# Side-chain substitutions in a minibinder against a bacterial radical SAM protein

The target is a bacterial radical SAM protein, or possibly one domain of it: MMIEKIKEWFIKNNKLYFATVELTQNCNFNCKHCYCTNKESYNLSLEDHITIVDKLYSTGCLFLNFTGGEIFTCKHFEEIYSYAKNKGFIIDLLTNASLINDKYISLLKKLPPKNIAITIYGVNEIDYENFTGDGANFDKTIHALELLKENKIPFVLRTVATKTLKNSLMNKEFNKLAERFNTRFKYDPIIFPKTTGDLSPLSESLSIKEIIELEKNTQQRKNVWKEQIDLNIEDTEFFWGCRAGINSITIDFKGDAYVCGLYRVNPISIIDNNMEKVMKHLNDIHKRHINIVNNNECSKCKNRKICKWCPAYSYIYNSNDTDKITFFCELAEERVKEFG

The starting design is a 94-residue minibinder: MEEKYKELIELIEKLIEEYEEKIEESKDAESKIEFKRFIDDLRSFMKFLERFGIMSEDVKDDPDEEFLDLLIEFFQEVLEDEDPMEIFDELLDF

The site centres on the target's N-terminal helix, which presents M2, I3, I6, W9 and F10, and on a neighbouring surface around L62, F63, G88 and I90, bordered by K85, K114 and K152. Binder helix 3 lies against the N-terminal helix, helix 2 crosses the neighbouring surface, and helix 4 and the C-terminal tail reach both.

All structures and binding outcomes here are computational predictions, not measurements. Each round modifies the best design so far, called the baseline.

## Round 1: L71G and L91I

Applied to the starting design, L71G and L91I are predicted to disfavour binding strongly. G71 loses the leucine's contact with target I6, while I91 reaches target I3 but gives up a backbone hydrogen bond to Y17. Glycine may leave a cavity and destabilise helix 3, although either substitution could be responsible. Neither is kept.

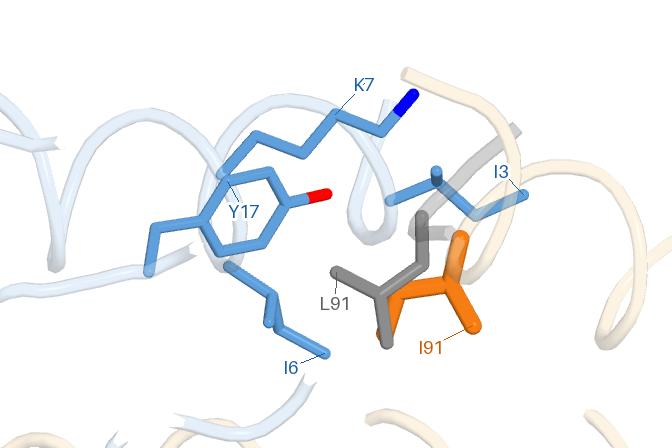
L91I beside target I3, I6, K7 and Y17, with the old side chain in gray, the new in orange and target residues in blue. These views use one predicted model apiece and draw its polar contacts as dashes; the description keeps to bonds found in a majority of the models.

## Round 2: E66Y and E73F

With E66Y and E73F, interaction with the target is expected to be heavily disfavoured. In the baseline, E66 rests against target W9 and forms a salt bridge with K12, while E73 contacts target M2. The variant cannot be placed reliably, so its contacts are unknown. Bulky rings may fit poorly here, and both glutamates stay.

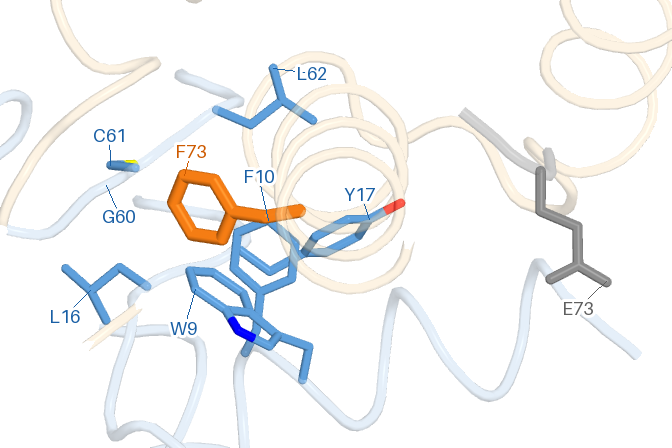
E73F, with the variant superimposed on the baseline's pose and target W9, F10, Y17 and L62 among the residues drawn.

## Round 3: D40S, S56L and F74Y

Compared with the baseline, D40S, S56L and F74Y produce looser predicted binding. S40 loses the salt bridge to target K85. Y74 still meets target M2, I3 and I6, but brings a hydroxyl to a nonpolar patch. Either change could be costly, whereas position 56 has no lasting contact before or after. The set is discarded.

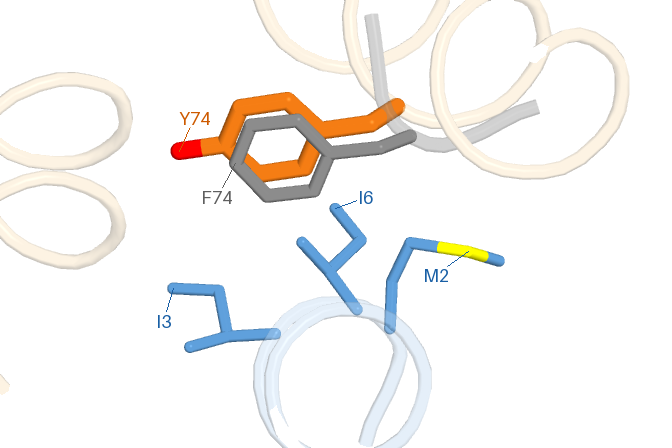
F74Y beside target M2, I3 and I6.

## Round 4: S44N and I87A

For modelled binding, S44N and I87A are essentially inconsequential. N44 only grazes target K85 and G88, where serine sat against G88, and position 87 remains marginal to target I3. Binder R37 gains contacts with target P113 and P154 without net benefit. Both positions appear tolerant of these changes, and the baseline stands.

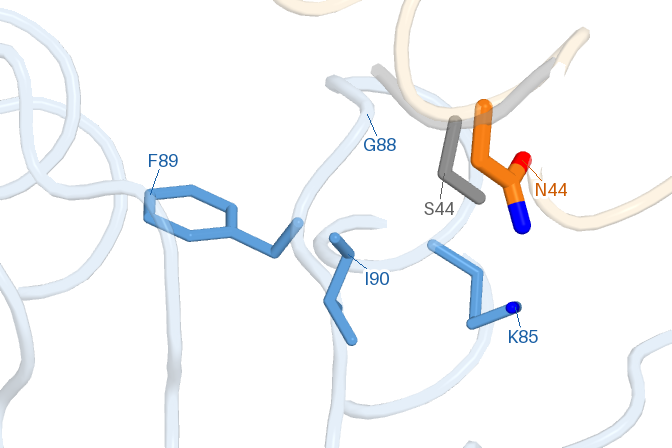
S44N near target K85, G88, F89 and I90.

## Round 5: E30D, D41H and K47L

The E30D, D41H and K47L variant is computed to bind about as well as the baseline. D30 forms a salt bridge with target K152, H41 touches the target only lightly, and L47 preserves contact with target G88. Elsewhere, binder L91 loses its hydrogen bond to target Y17. Gains and losses may cancel, and the variant is not adopted.

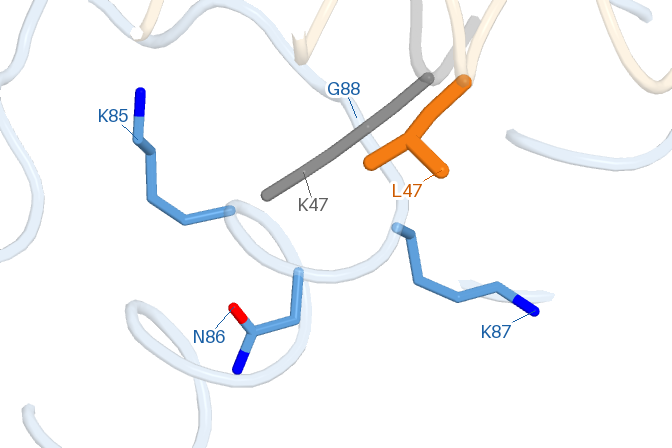
K47L alongside target K85, N86, K87 and G88.

## Round 6: S44N, F67M and L92F

With S44N, F67M and L92F in place, the binder is predicted to underperform the baseline. All three positions keep their partners, with M67 adding target I6 and F92 adding target L62, so the contacts offer little explanation. Since S44N is tolerated in round 4, poorer fit at 67 or 92 seems the likelier cause. None is retained.

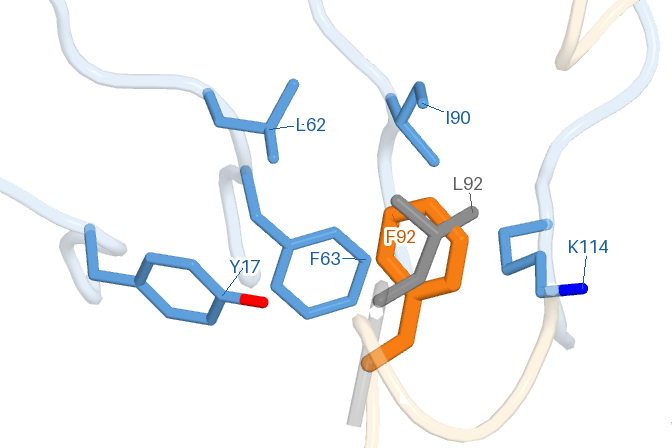
L92F among target Y17, L62, F63, I90 and K114.

## Round 7: I33K, L92I and F94D

Introducing I33K, L92I and F94D sharply disfavours predicted binding. K33 places a positive charge beside target K152, I92 keeps the leucine's partners, and D94 loses contact with target Y17. Binder P63 and E66 also lose contacts with target W9. Charge repulsion and the missing terminal ring are both plausible causes, and the baseline is unchanged.

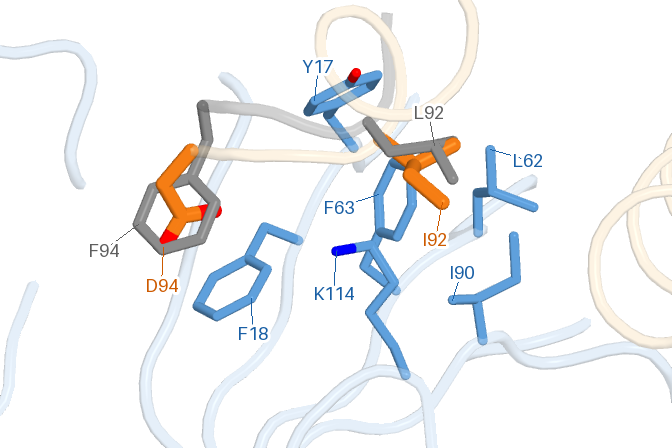
L92I and F94D with target Y17, F18, F63, I90 and K114.

## Round 8: F52Y, E57S and L91F

In the F52Y, E57S and L91F variant, interaction with the target is expected to be favoured. F91 retains contact with target I6 and the backbone hydrogen bond to Y17, while its larger ring also reaches I3 and L62. Y52 now brushes target W9, and position 57 stays off the interface. Fuller hydrophobic packing could explain the gain, but no substitution is isolated. All three enter the baseline.

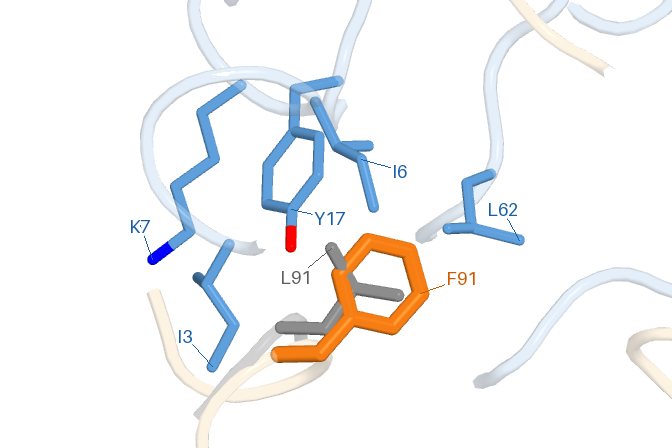
L91F amid target I3, I6, K7, Y17 and L62.

## Round 9: V59G and F91L

Relative to this new baseline, V59G and F91L give roughly equivalent computed binding. Restoring leucine removes the contacts with target I3 and L62, while neither residue at 59 engages the target steadily. This cautions against crediting the previous gain to F91 alone. The baseline keeps V59 and F91.

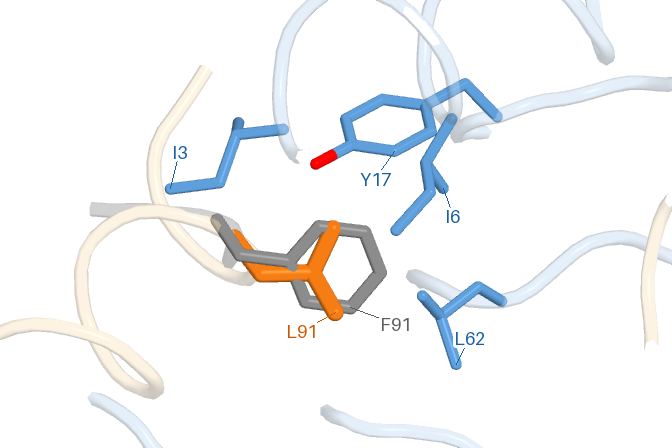
F91L beside target I3, I6, Y17 and L62.

## Round 10: F45Y and E66A

For predicted binding, F45Y and E66A are harmful. Y45 still meets target L62, but A66 loses both the contact with target W9 and the salt bridge to K12, and the binder shifts. Together with round 2, this suggests that E66 helps position helix 3, though the new hydroxyl at 45 may also matter. Both are dropped.

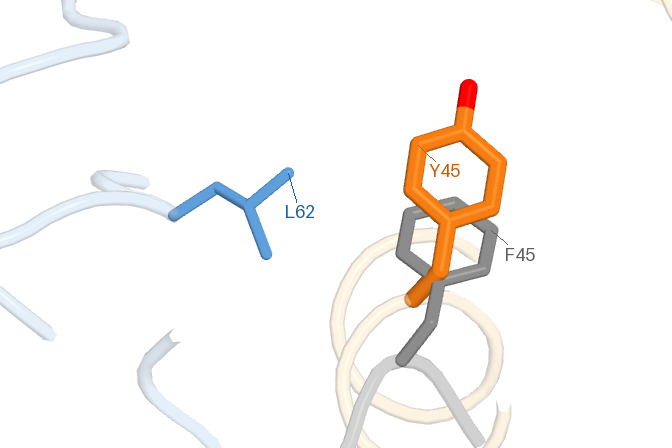
F45Y next to target L62.

## Round 11: D41P, F45K and L92G

Set against the baseline, the D41P, F45K and L92G variant is modelled as a far weaker binder. No dependable bound arrangement emerges, so any explanation rests on chemistry. Proline can disrupt helix 2, lysine puts a charge where F45 met target L62, and glycine removes the side chain that covered target F63 and I90. The baseline stands.

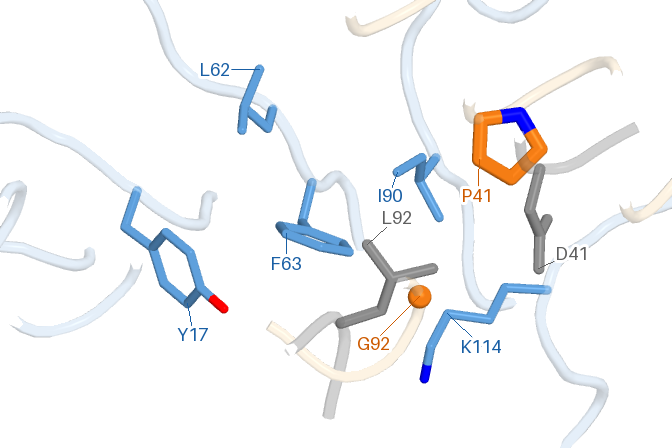
L92G and D41P with target Y17, L62, F63, I90 and K114.

## Round 12: F45M and E77K

Carrying F45M and E77K, the binder appears to match the baseline in predicted binding. M45 maintains contact with target L62, suggesting that a flexible hydrophobic chain can replace the ring. K77 loses the glutamate's contact with target M2 at no evident cost. Neither is carried forward.

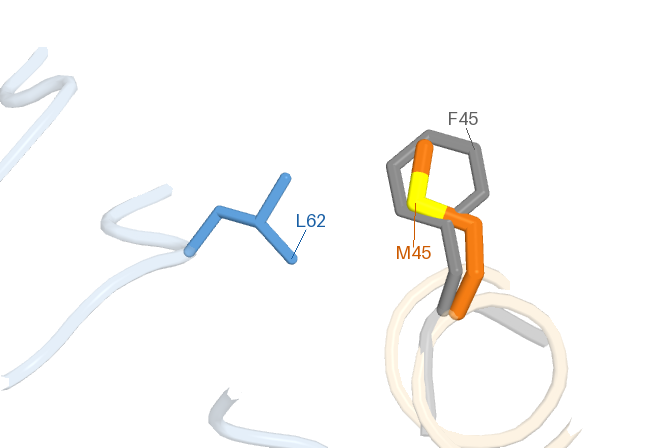
F45M next to target L62.

## Round 13: E30D and D41H

Applied to the baseline, E30D and D41H are predicted to favour binding. Position 30 exchanges a hydrogen bond to target N182 for a salt bridge with K152. H41 skims a wider area than the aspartate, now including target K85, P112 and P113, and binder D93 gains a salt bridge to target K114.

Better pairing with these lysines may underlie the gain. The same substitutions bring no advantage in round 5, alongside K47L on the earlier baseline, so their value seems to depend on context. Both join the baseline.

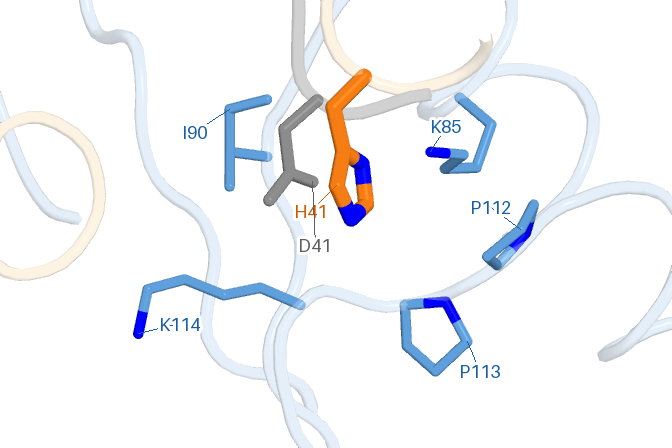
D41H near target K85, I90, P112, P113 and K114.

## Round 14: R51H, D61P and F74Y

With R51H, D61P and F74Y, the interaction is expected to be disfavoured. R51 hydrogen bonds to the backbone of target Y57 and S58, whereas the shorter histidine bonds only to Y57. Y74 loses target I3. Position 61 remains off the interface, but nearby P63 loses its contacts with target W9 and N13. F74Y again accompanies a decline without being isolated, and the set is rejected.

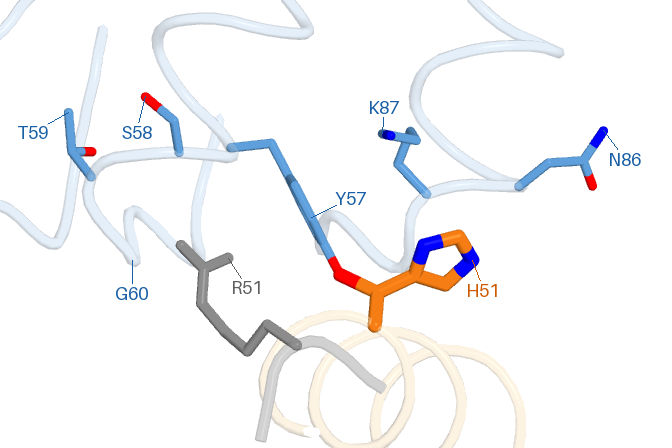
R51H beside target Y57, S58, T59 and G60.

## Round 15: D62E, E77Q and F94M

D62E, E77Q and F94M produce computed binding comparable to the baseline's. M94 trades target Y17 for I3 while keeping I6, K7, F10 and F63. Q77 sits more firmly against target M2, and position 62 has no stable partner either way. The contrast with D94 in round 7 suggests that the terminal side chain needs hydrophobicity more than aromaticity. The baseline is retained.

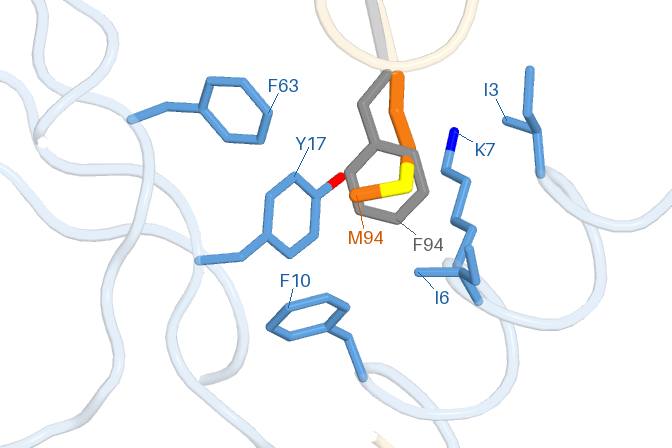
F94M among target I3, I6, K7, F10, Y17 and F63.

## Round 16: D40Y and F74R

For modelled binding, D40Y and F74R are severely harmful. Y40 lies against target K85, L111 and P112 but cannot form the salt bridge, and R74 keeps target M2 while losing I3 and I6. The binder shifts, separating its F45 from target L62. Removing a charge pair and charging a nonpolar contact may both contribute, and neither substitution is kept.

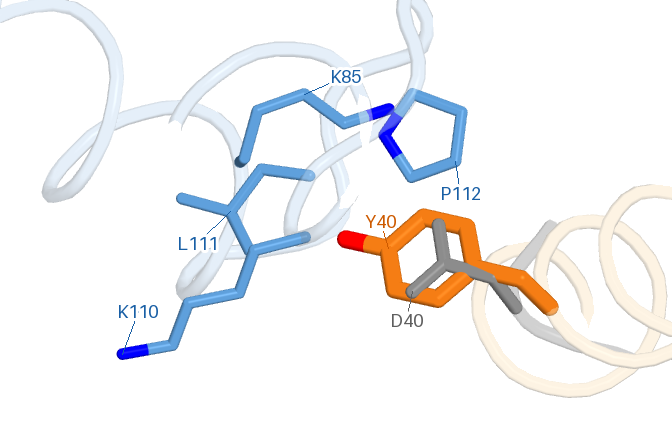
D40Y alongside target K85, K110, L111 and P112.

## The resulting design and the target's preferences

The best design overall comes from round 13 and carries E30D, D41H, F52Y, E57S and L91F: MEEKYKELIELIEKLIEEYEEKIEESKDADSKIEFKRFIDHLRSFMKFLERYGIMSSDVKDDPDEEFLDLLIEFFQEVLEDEDPMEIFDEFLDF

It is predicted to bind better than the starting design, and its interface is modelled with confidence.

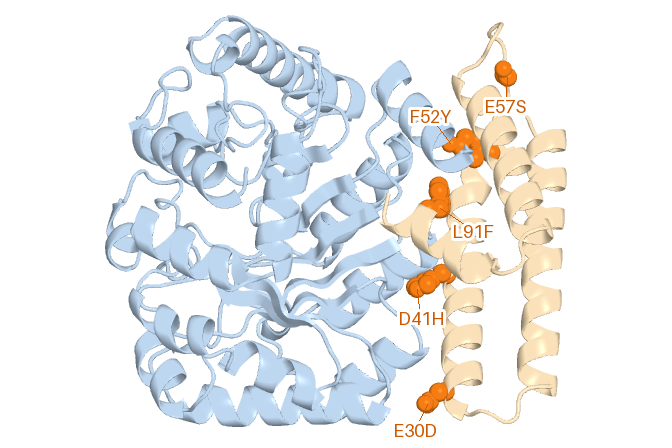
The final complex, with the target in pale blue, the binder in pale orange and side chains that differ from the start as orange spheres.

The predictions favour a hydrophobic centre. Binder F67, L70, F74, F91 and F94 cover the target's N-terminal helix, while F45, F48 and L92 cover the surface around target L62, G88 and I90. Methionine appears acceptable at 45 and 94, as does leucine at 91.

Around this centre, they favour acidic side chains facing lysines: binder D30, D40, D64, E66 and D93 pair with target K152, K85, K15, K12 and K114, respectively. Histidine at 41 is favoured together with D30, and arginine at 51 supplies the reach to bond with the target backbone.

Because the substitutions come in groups, what to avoid is an inference. The predictions argue against removing the acids at 40 and 66, placing charges at 45, 74 or 94, adding hydroxyls at 45 or 74, and introducing glycine or proline into the interface helices.